Mutational study of a minibinder against 7-carboxy-7-deazaguanine synthase

The target was bacterial 7-carboxy-7-deazaguanine synthase, or possibly one domain of it: MLITKGDELKIVYPQDGLDPSNFLDLDFEVFSLQPMDNPEYKNNLKQSLHYCRTHPEWRLSLQTHKYLQVP

The starting minibinder had the sequence: MEKDIAVYFNLRKDPDDPKKERFAIFLFDPEDGKPYIIIDASFEKEKAKEVLEKLYEKFVKIVKENEEALKTLEESFKKVLKKAEEQ

Computed backbone of the complex, before any changes:
Amino acid sequence: MLITKGDELKIVYPQDGLDPSNFLDLDFEVFSLQPMDNPEYKNNLKQSLHYCRTHPEWRLSLQTHKYLQVP
Amino acid sequence: MEKDIAVYFNLRKDPDDPKKERFAIFLFDPEDGKPYIIIDASFEKEKAKEVLEKLYEKFVKIVKENEEALKTLEESFKKVLKKAEEQ
Repeated sequence: MLITKGDELKIVYPQDGLDPSNFLDLDFEVFSLQPMDNPEYKNNLKQSLHYCRTHPEWRLSLQTHKYLQVP
Repeated sequence: MEKDIAVYFNLRKDPDDPKKERFAIFLFDPEDGKPYIIIDASFEKEKAKEVLEKLYEKFVKIVKENEEALKTLEESFKKVLKKAEEQ
């Protein structure tokens, strides 16, 4: 049996003007937050974890996919 | 983000599942020049048009006060929709 992911929406968190709850009406099986990778990463991780703990629809993602890198 | 936001869309075949597409939206900070991924979606090919249209609507609301970013978003979105319709 080949195990494949269901449809997934991943949002980098936090972003000004972006509320993740506004995306829950989209037809995805998995919703994930990924902490923004910048100098504030420790705080971004803390905020992302807190959001996921208080919003059970969201899971935390810590992986970066190489094929998402652009020139 | 201060003045300009560069927006880039990337739609391609999912390398792990030939039945799926991946769609990513990147924003560039013009002062930093480093791209980052804002949204990364993985979905069945048959859902591509619906998913792209709904994501577009949400992203327009996010960038609505930045006229240059809005133009870029609209132009890039048309190209991505055309690509999705071509198979």

All structures and binding effects described here were predicted by computation, and none was measured.

Trial 1 introduced R22L/I39E/K54R/L55I into the starting binder, which served as the reference, the best design so far. Binder R22 had rested on target Y67, I39 on target F23, K54 on target L26, and L55 on both F23 and L26. Binding was evaluated for the variant and predicted to suffer greatly. No reliable complex emerged. Placing a carboxylate against target F23 was a plausible cause, although the mutations were not separated.

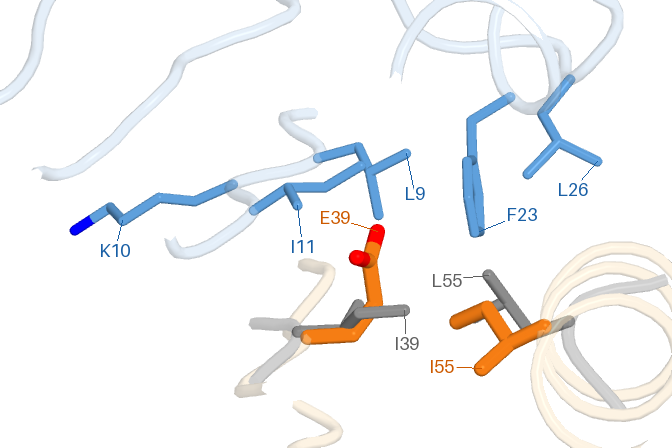
I39E and L55I laid onto the reference pose near target I11, F23 and L26, with old side chains gray, new ones orange and target residues blue. Dashes in these pictures mark polar contacts in a single prediction; the text follows the consensus of the predictions, so the two can differ.

Trial 2 tested F26P/I62F. Binder F26, in the second strand, had contacted target L68 and V70, while I62, in the first helix, touched target L18. The model suggested lower affinity than before and could not place the variant with confidence. Proline lacks the amide hydrogen used in strand pairing and may have disturbed the binder's sheet, though the bulkier F62 could also have contributed.

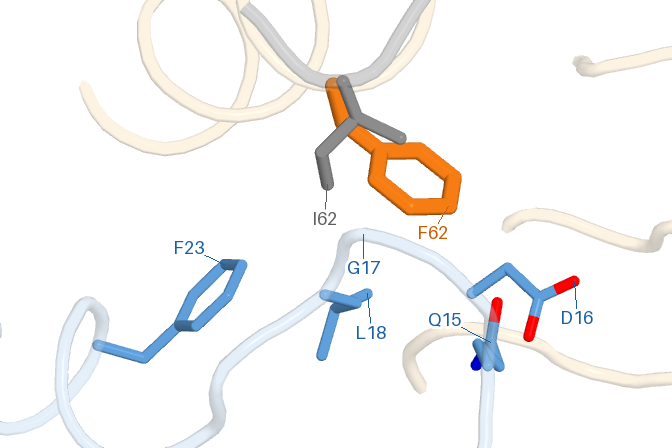
I62F near target Q15, L18 and F23.

Trial 3 combined F28L/F43D/E44S with I62F. Binder F28 had no stable target contact and I62 touched target L18. In the third strand, F43 lay against target D7 and F28, and the E44 backbone hydrogen-bonded to D7. By prediction, this variant may well bind far less tightly than the reference. Its pose was uncertain. F43D was a likely culprit, since it exchanged an aromatic contact for a negative charge beside an acidic target residue.

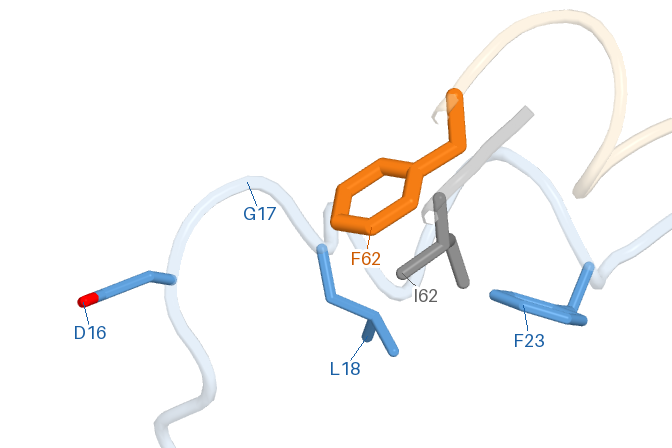
I62F near target G17, L18 and F23.

Trial 4 examined E44F alone. Besides its backbone hydrogen bond, binder E44 held a like charge close to target D7. In the calculations, the mutation neither helped nor hurt binding. F44 kept the bond and leaned on D7, but binder K20 lost its salt bridge to that residue. Any relief of repulsion may have been offset by this loss.

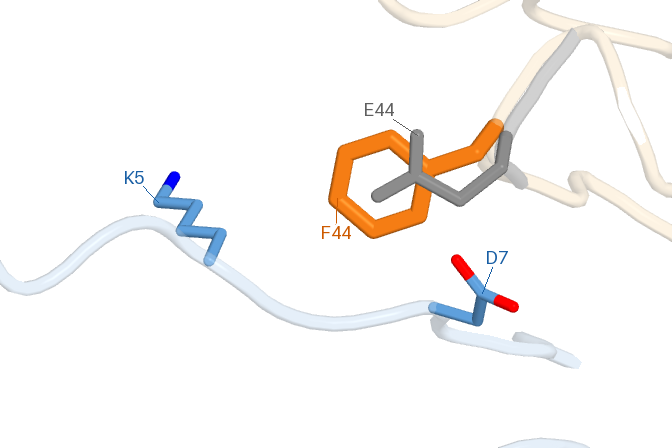
E44F near target K5 and D7.

Trial 5 introduced F28M/P35M/A41Y/L55A. Binder F28 had no regular partner, whereas P35 touched target V70, A41 target F28, and L55 target F23 and L26. The model put affinity far below that of the reference and gave no dependable pose. Tyrosine may have been too large for position 41, and alanine too short to cover the hydrophobic patch from position 55.

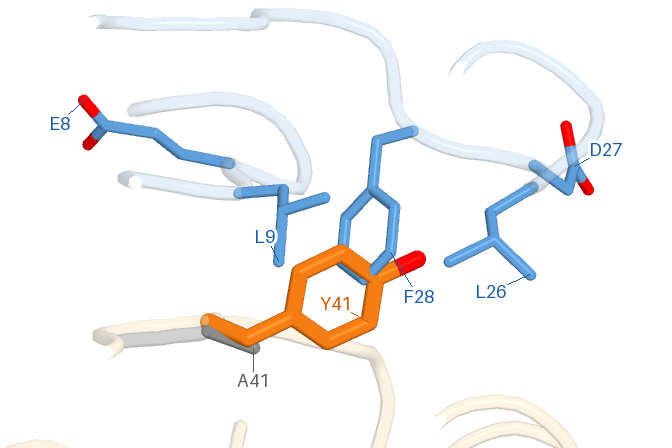
A41Y laid onto the reference pose near target L9, L26 and F28.

Trial 6 tested F43Y/E44Q, altering the binder ring that lay against target D7 and F28 and the glutamate bonded through its backbone to D7. The variant was expected to bind about as tightly as the reference. Both positions kept these contacts, while binder I39 reached target I11 and binder F59 reached target F23. The added hydroxyl appeared to be tolerated, and removing the charge at position 44 again brought no evident gain.

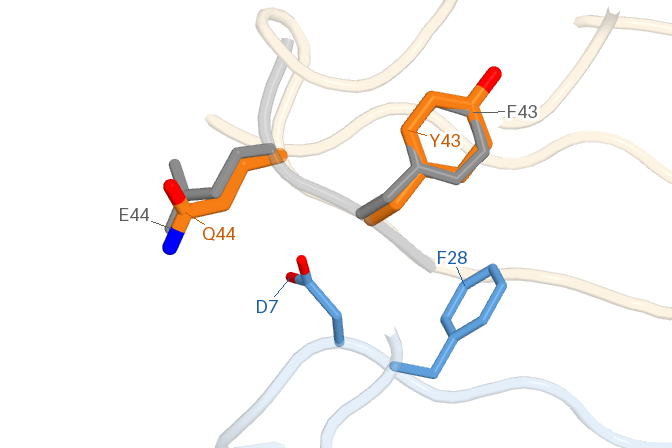
F43Y and E44Q beside target D7 and F28.

Trial 7 introduced D40E/E44K. Binder D40 had paired backbone to backbone with target K10, and E44 lay near target D7. Binding was evaluated for the pair, which was predicted to help, and the variant became the reference. E40 kept the pairing, formed a salt bridge with K10 and touched target Y67, while K44 retained only the backbone bond to D7. The longer acid probably reached K10 more easily, and lysine may have suited the acidic surroundings of D7, but neither mutation was tested alone.

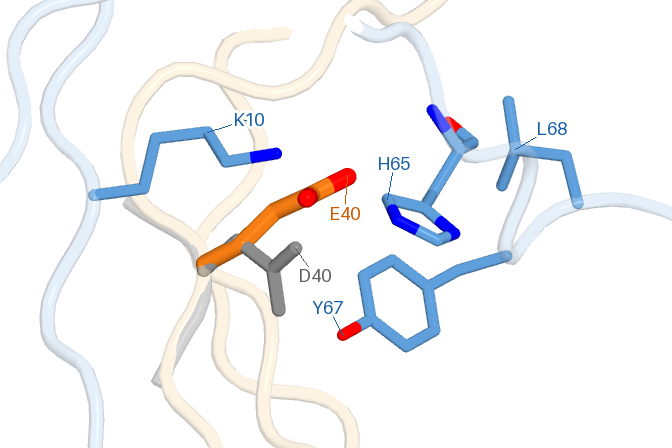
D40E near target K10, H65 and Y67.

Trial 8 tested I37L/I39L in the third strand, where binder I37 now touched target Y67 and I39 touched target I11 and F23. The model suggested higher affinity than before, and both mutations were carried forward. L37 contacted target V12 instead, and L39 added target L9 to its partners. Leucine branches farther from the backbone than isoleucine and may have filled this hydrophobic surface more completely.

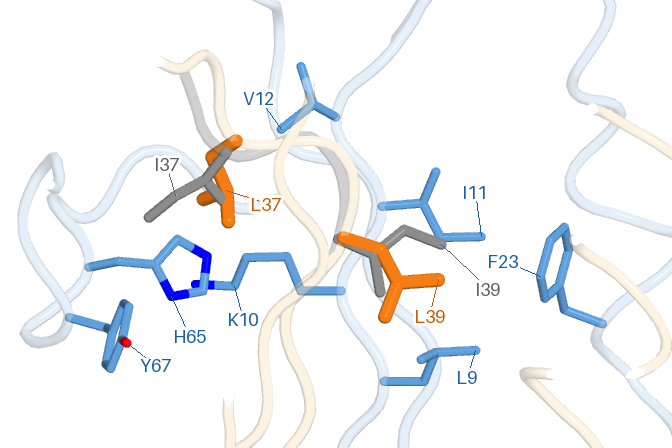
I39L and I37L near target L9, I11, V12, F23 and Y67.

Trial 9 examined F43W/L55V. Binder F43 had covered target D7 and F28, and L55 target F23 and L26. The computed result was that this variant may well bind much more weakly than the reference. W43 only grazed D7, and V55 only grazed L26. Both target phenylalanines thus lost a partner, suggesting that tryptophan fitted poorly and valine fell short.

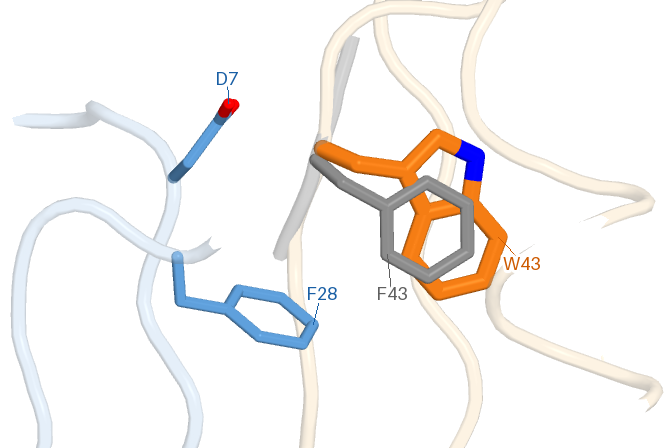
F43W beside target D7 and F28.

Trial 10 made the single mutation S42V, at a binder residue paired through its backbone with target E8. Predicted binding was neither helped nor hurt, and the reference was kept. V42 preserved the pairing and added nothing, as might be expected where the main chain supplies the interaction.

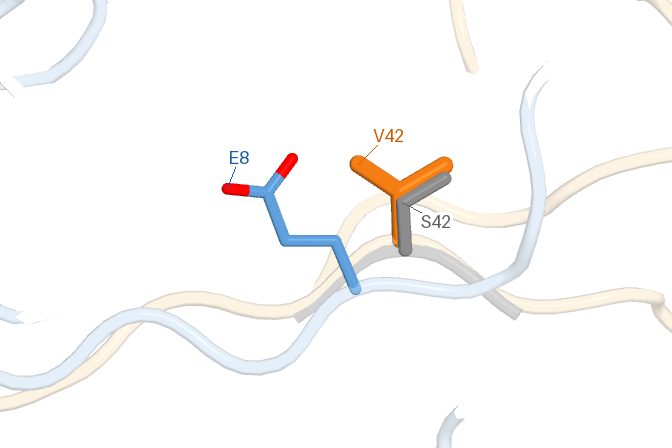
S42V beside target E8.

Trial 11 tested R22V/K44R. Binder R22 no longer had a persistent target contact, and the K44 backbone bonded to target D7. The model left affinity about where it was. V22 settled against target K66 and Y67 and R44 kept the backbone bond, while binder A41 lost contact with target L9. Gains and losses may have balanced, or contacts near the target's C-terminus may have counted for little.

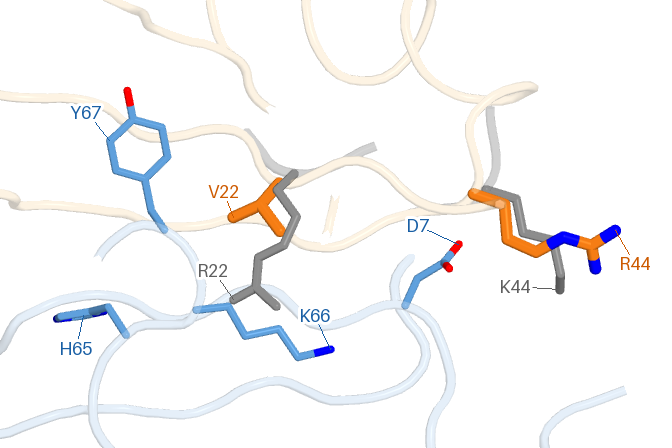
K44R and R22V near target D7, K66 and Y67.

Trial 12 introduced L39I/A41L/F43L/L55M. Binder L39 had touched target L9, I11 and F23, A41 target L9 and F28, F43 target D7 and F28, and L55 target F23 and L26. The variant was predicted to bind far less tightly than the reference. I39 lost L9 and M55 lost L26, although L41 and L43 kept their partners. Every replacement was hydrophobic, so shape seemed to matter as well as chemical class.

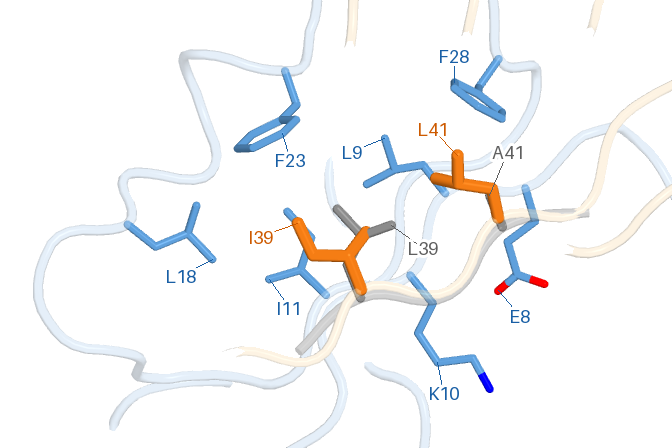
L39I and A41L near target L9, I11, F23 and F28.

Trial 13 examined E40G. In the current reference, the consistent contact of binder E40 was its backbone pairing with target K10. Binding was evaluated for the mutation and predicted to weaken. The pairing survived, but binder F59 lost target L18 and F23 amid other rearrangements. Glycine probably loosened the strand, and it also removed any chance of a salt bridge to K10.

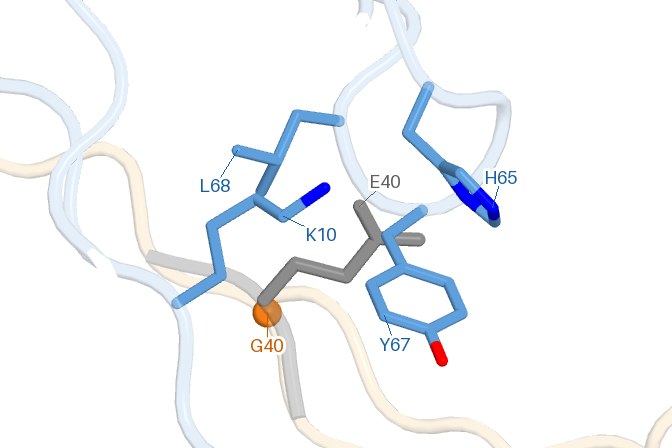
E40G near target K10, H65 and Y67.

Trial 14 tested L39D/K58D. Binder L39 had sat against target L9, I11 and F23. K58 had hydrogen-bonded to the backbone of target N22, lain across F23 and L26, and formed a salt bridge with D25. The model suggested a large fall in affinity, and no trustworthy pose was found. One aspartate would have faced hydrophobic side chains and the other a like charge, so either could have been responsible.

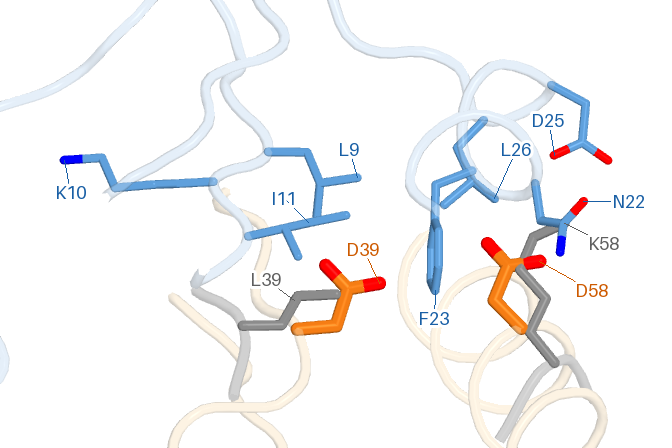
L39D and K58D laid onto the reference pose near target L9, I11, F23 and D25.

Trial 15 introduced I38L/A41L. Binder I38 had made backbone hydrogen bonds to target V12 and Q15 and rested on Q15, while A41 touched target L9 and F28. According to the prediction, the variant may well bind much less tightly than the reference. Both leucines kept these contacts, but binder F43, K44 and K47 lost interactions with target D7. A larger residue at position 41 may have pushed that end of the strand away.

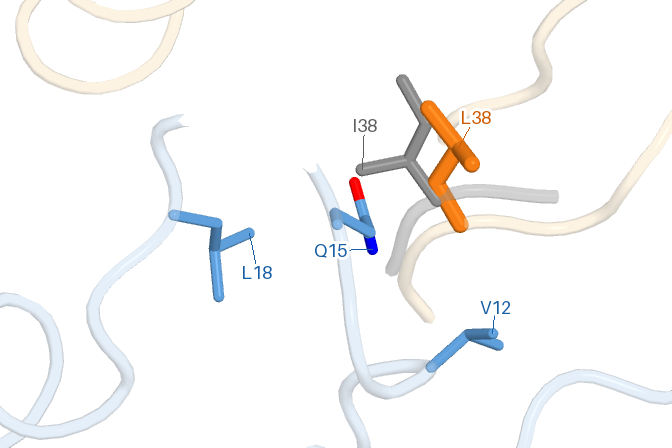
I38L near target V12, Q15 and L18.

Trial 16 tested I38L alone, again replacing the binder isoleucine bonded to target V12 and Q15. The mutation helped predicted binding and was adopted into the reference. L38 made the same contacts, and small shifts elsewhere did not clearly explain the gain. The comparison did, however, identify A41L as the damaging mutation in the preceding trial.

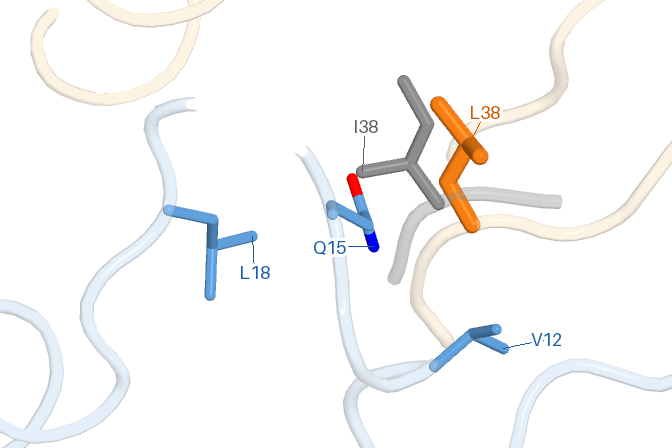
I38L near target V12, Q15 and L18.

Trial 17 introduced Y36S/F43A/L55T/K58Q. Binder Y36 had only brushed target D37, and F43 lay on target D7 and F28. L55 and K58 covered target F23 and L26, with K58 also engaging N22 and D25. The model placed affinity far lower than before. The pose shifted, A43 scarcely reached target G6 and F28, and neither T55 nor Q58 touched L26. Q58 hydrogen-bonded to N22 but could not replace the salt bridge. The shorter side chains probably left too little of the hydrophobic surface covered.

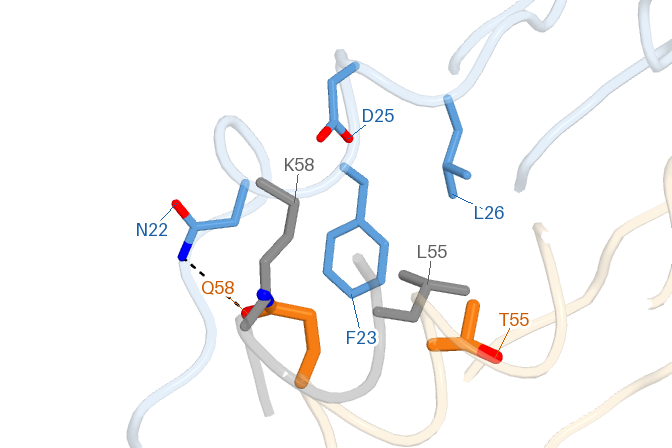
K58Q and L55T near target N22, F23, D25 and L26.

Trial 18 tested E2P/S42V/F59Y/E86Q. Binder E2 and E86 had no lasting target contacts, S42 paired with target E8, and F59 touched target F23. The variant was predicted to bind more tightly than the reference and replaced it. Y59 stayed on F23 and gained a hydrogen bond to target Q15, whereas V42 kept its pairing and P2 and Q86 made no stable contact. Since S42V had been neutral earlier, the tyrosine hydroxyl was the most plausible source of the gain, although it was not isolated.

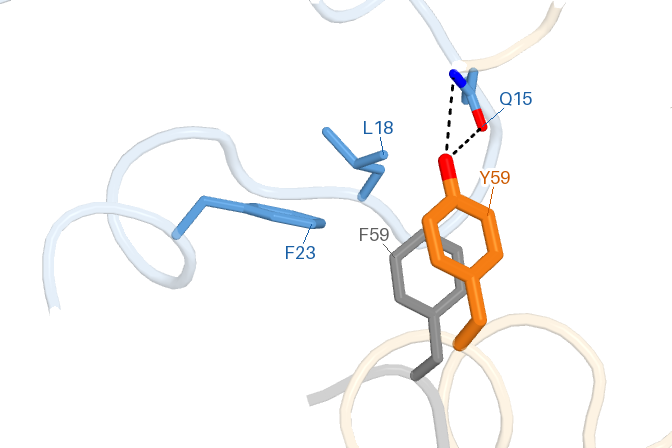
F59Y near target Q15, L18 and F23.

Trial 19 examined D4N/E65N, at binder loop positions with no steady partner on the target. Binding was evaluated for the pair and predicted to be essentially unchanged, so the reference stood. Neither asparagine engaged the target, which probably explained the lack of effect.

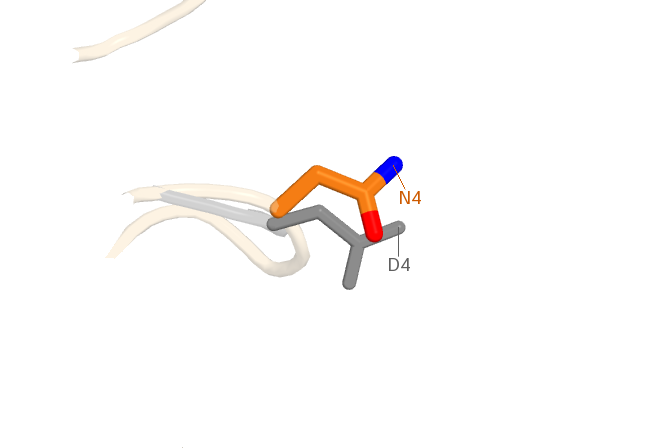
D4N, with no target residue close enough to be drawn.

The best design overall was that of trial 18, carrying E2P/I37L/I38L/I39L/D40E/S42V/E44K/F59Y/E86Q. It had a confidently modelled interface and was predicted to bind far better than the starting design.

Its sequence was: MPKDIAVYFNLRKDPDDPKKERFAIFLFDPEDGKPYLLLEAVFKKEKAKEVLEKLYEKYVKIVKENEEALKTLEESFKKVLKKAEQQ

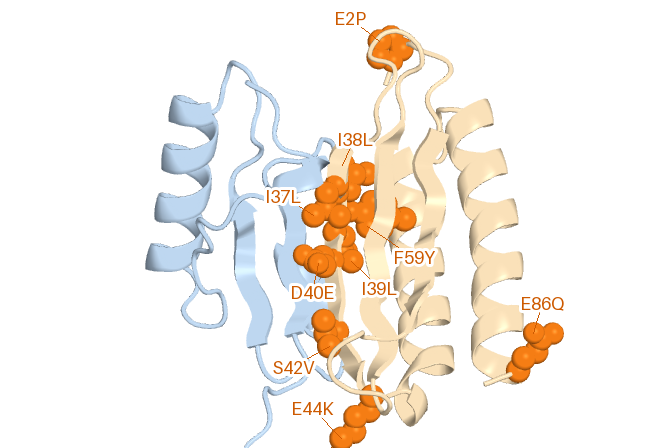
The final complex, with the target pale blue, the binder pale orange and side chains that differ from the start as orange spheres.

Overall, the predictions favored a binder whose third strand paired with the target backbone, through positions 38, 40 and 42 facing target V12, K10 and E8. Leucine was preferred at 38, and glutamate at 40 could reach K10, while 42 accepted serine or valine. The side chains in between covered target L9, I11, F23 and F28, and the favored set was leucine at 39, a small alanine at 41, and phenylalanine or tyrosine at 43. From the first helix, binder V51, K54, L55 and I62 covered target F28, L26, F23 and L18, and Y59 combined ring packing on F23 with a hydrogen bond to target Q15. Binder K20, K47 and K58 complemented the acidic target residues D7, D27 and D25, whereas position 44 tolerated varied side chains.

The predictions argued against bulk at 41 and glycine at 40. With less certainty, because these mutations came in groups, they also disfavored acids at 39, 43 or 58, tryptophan or alanine at 43, any tested replacement of L55, and proline within the binder's sheet.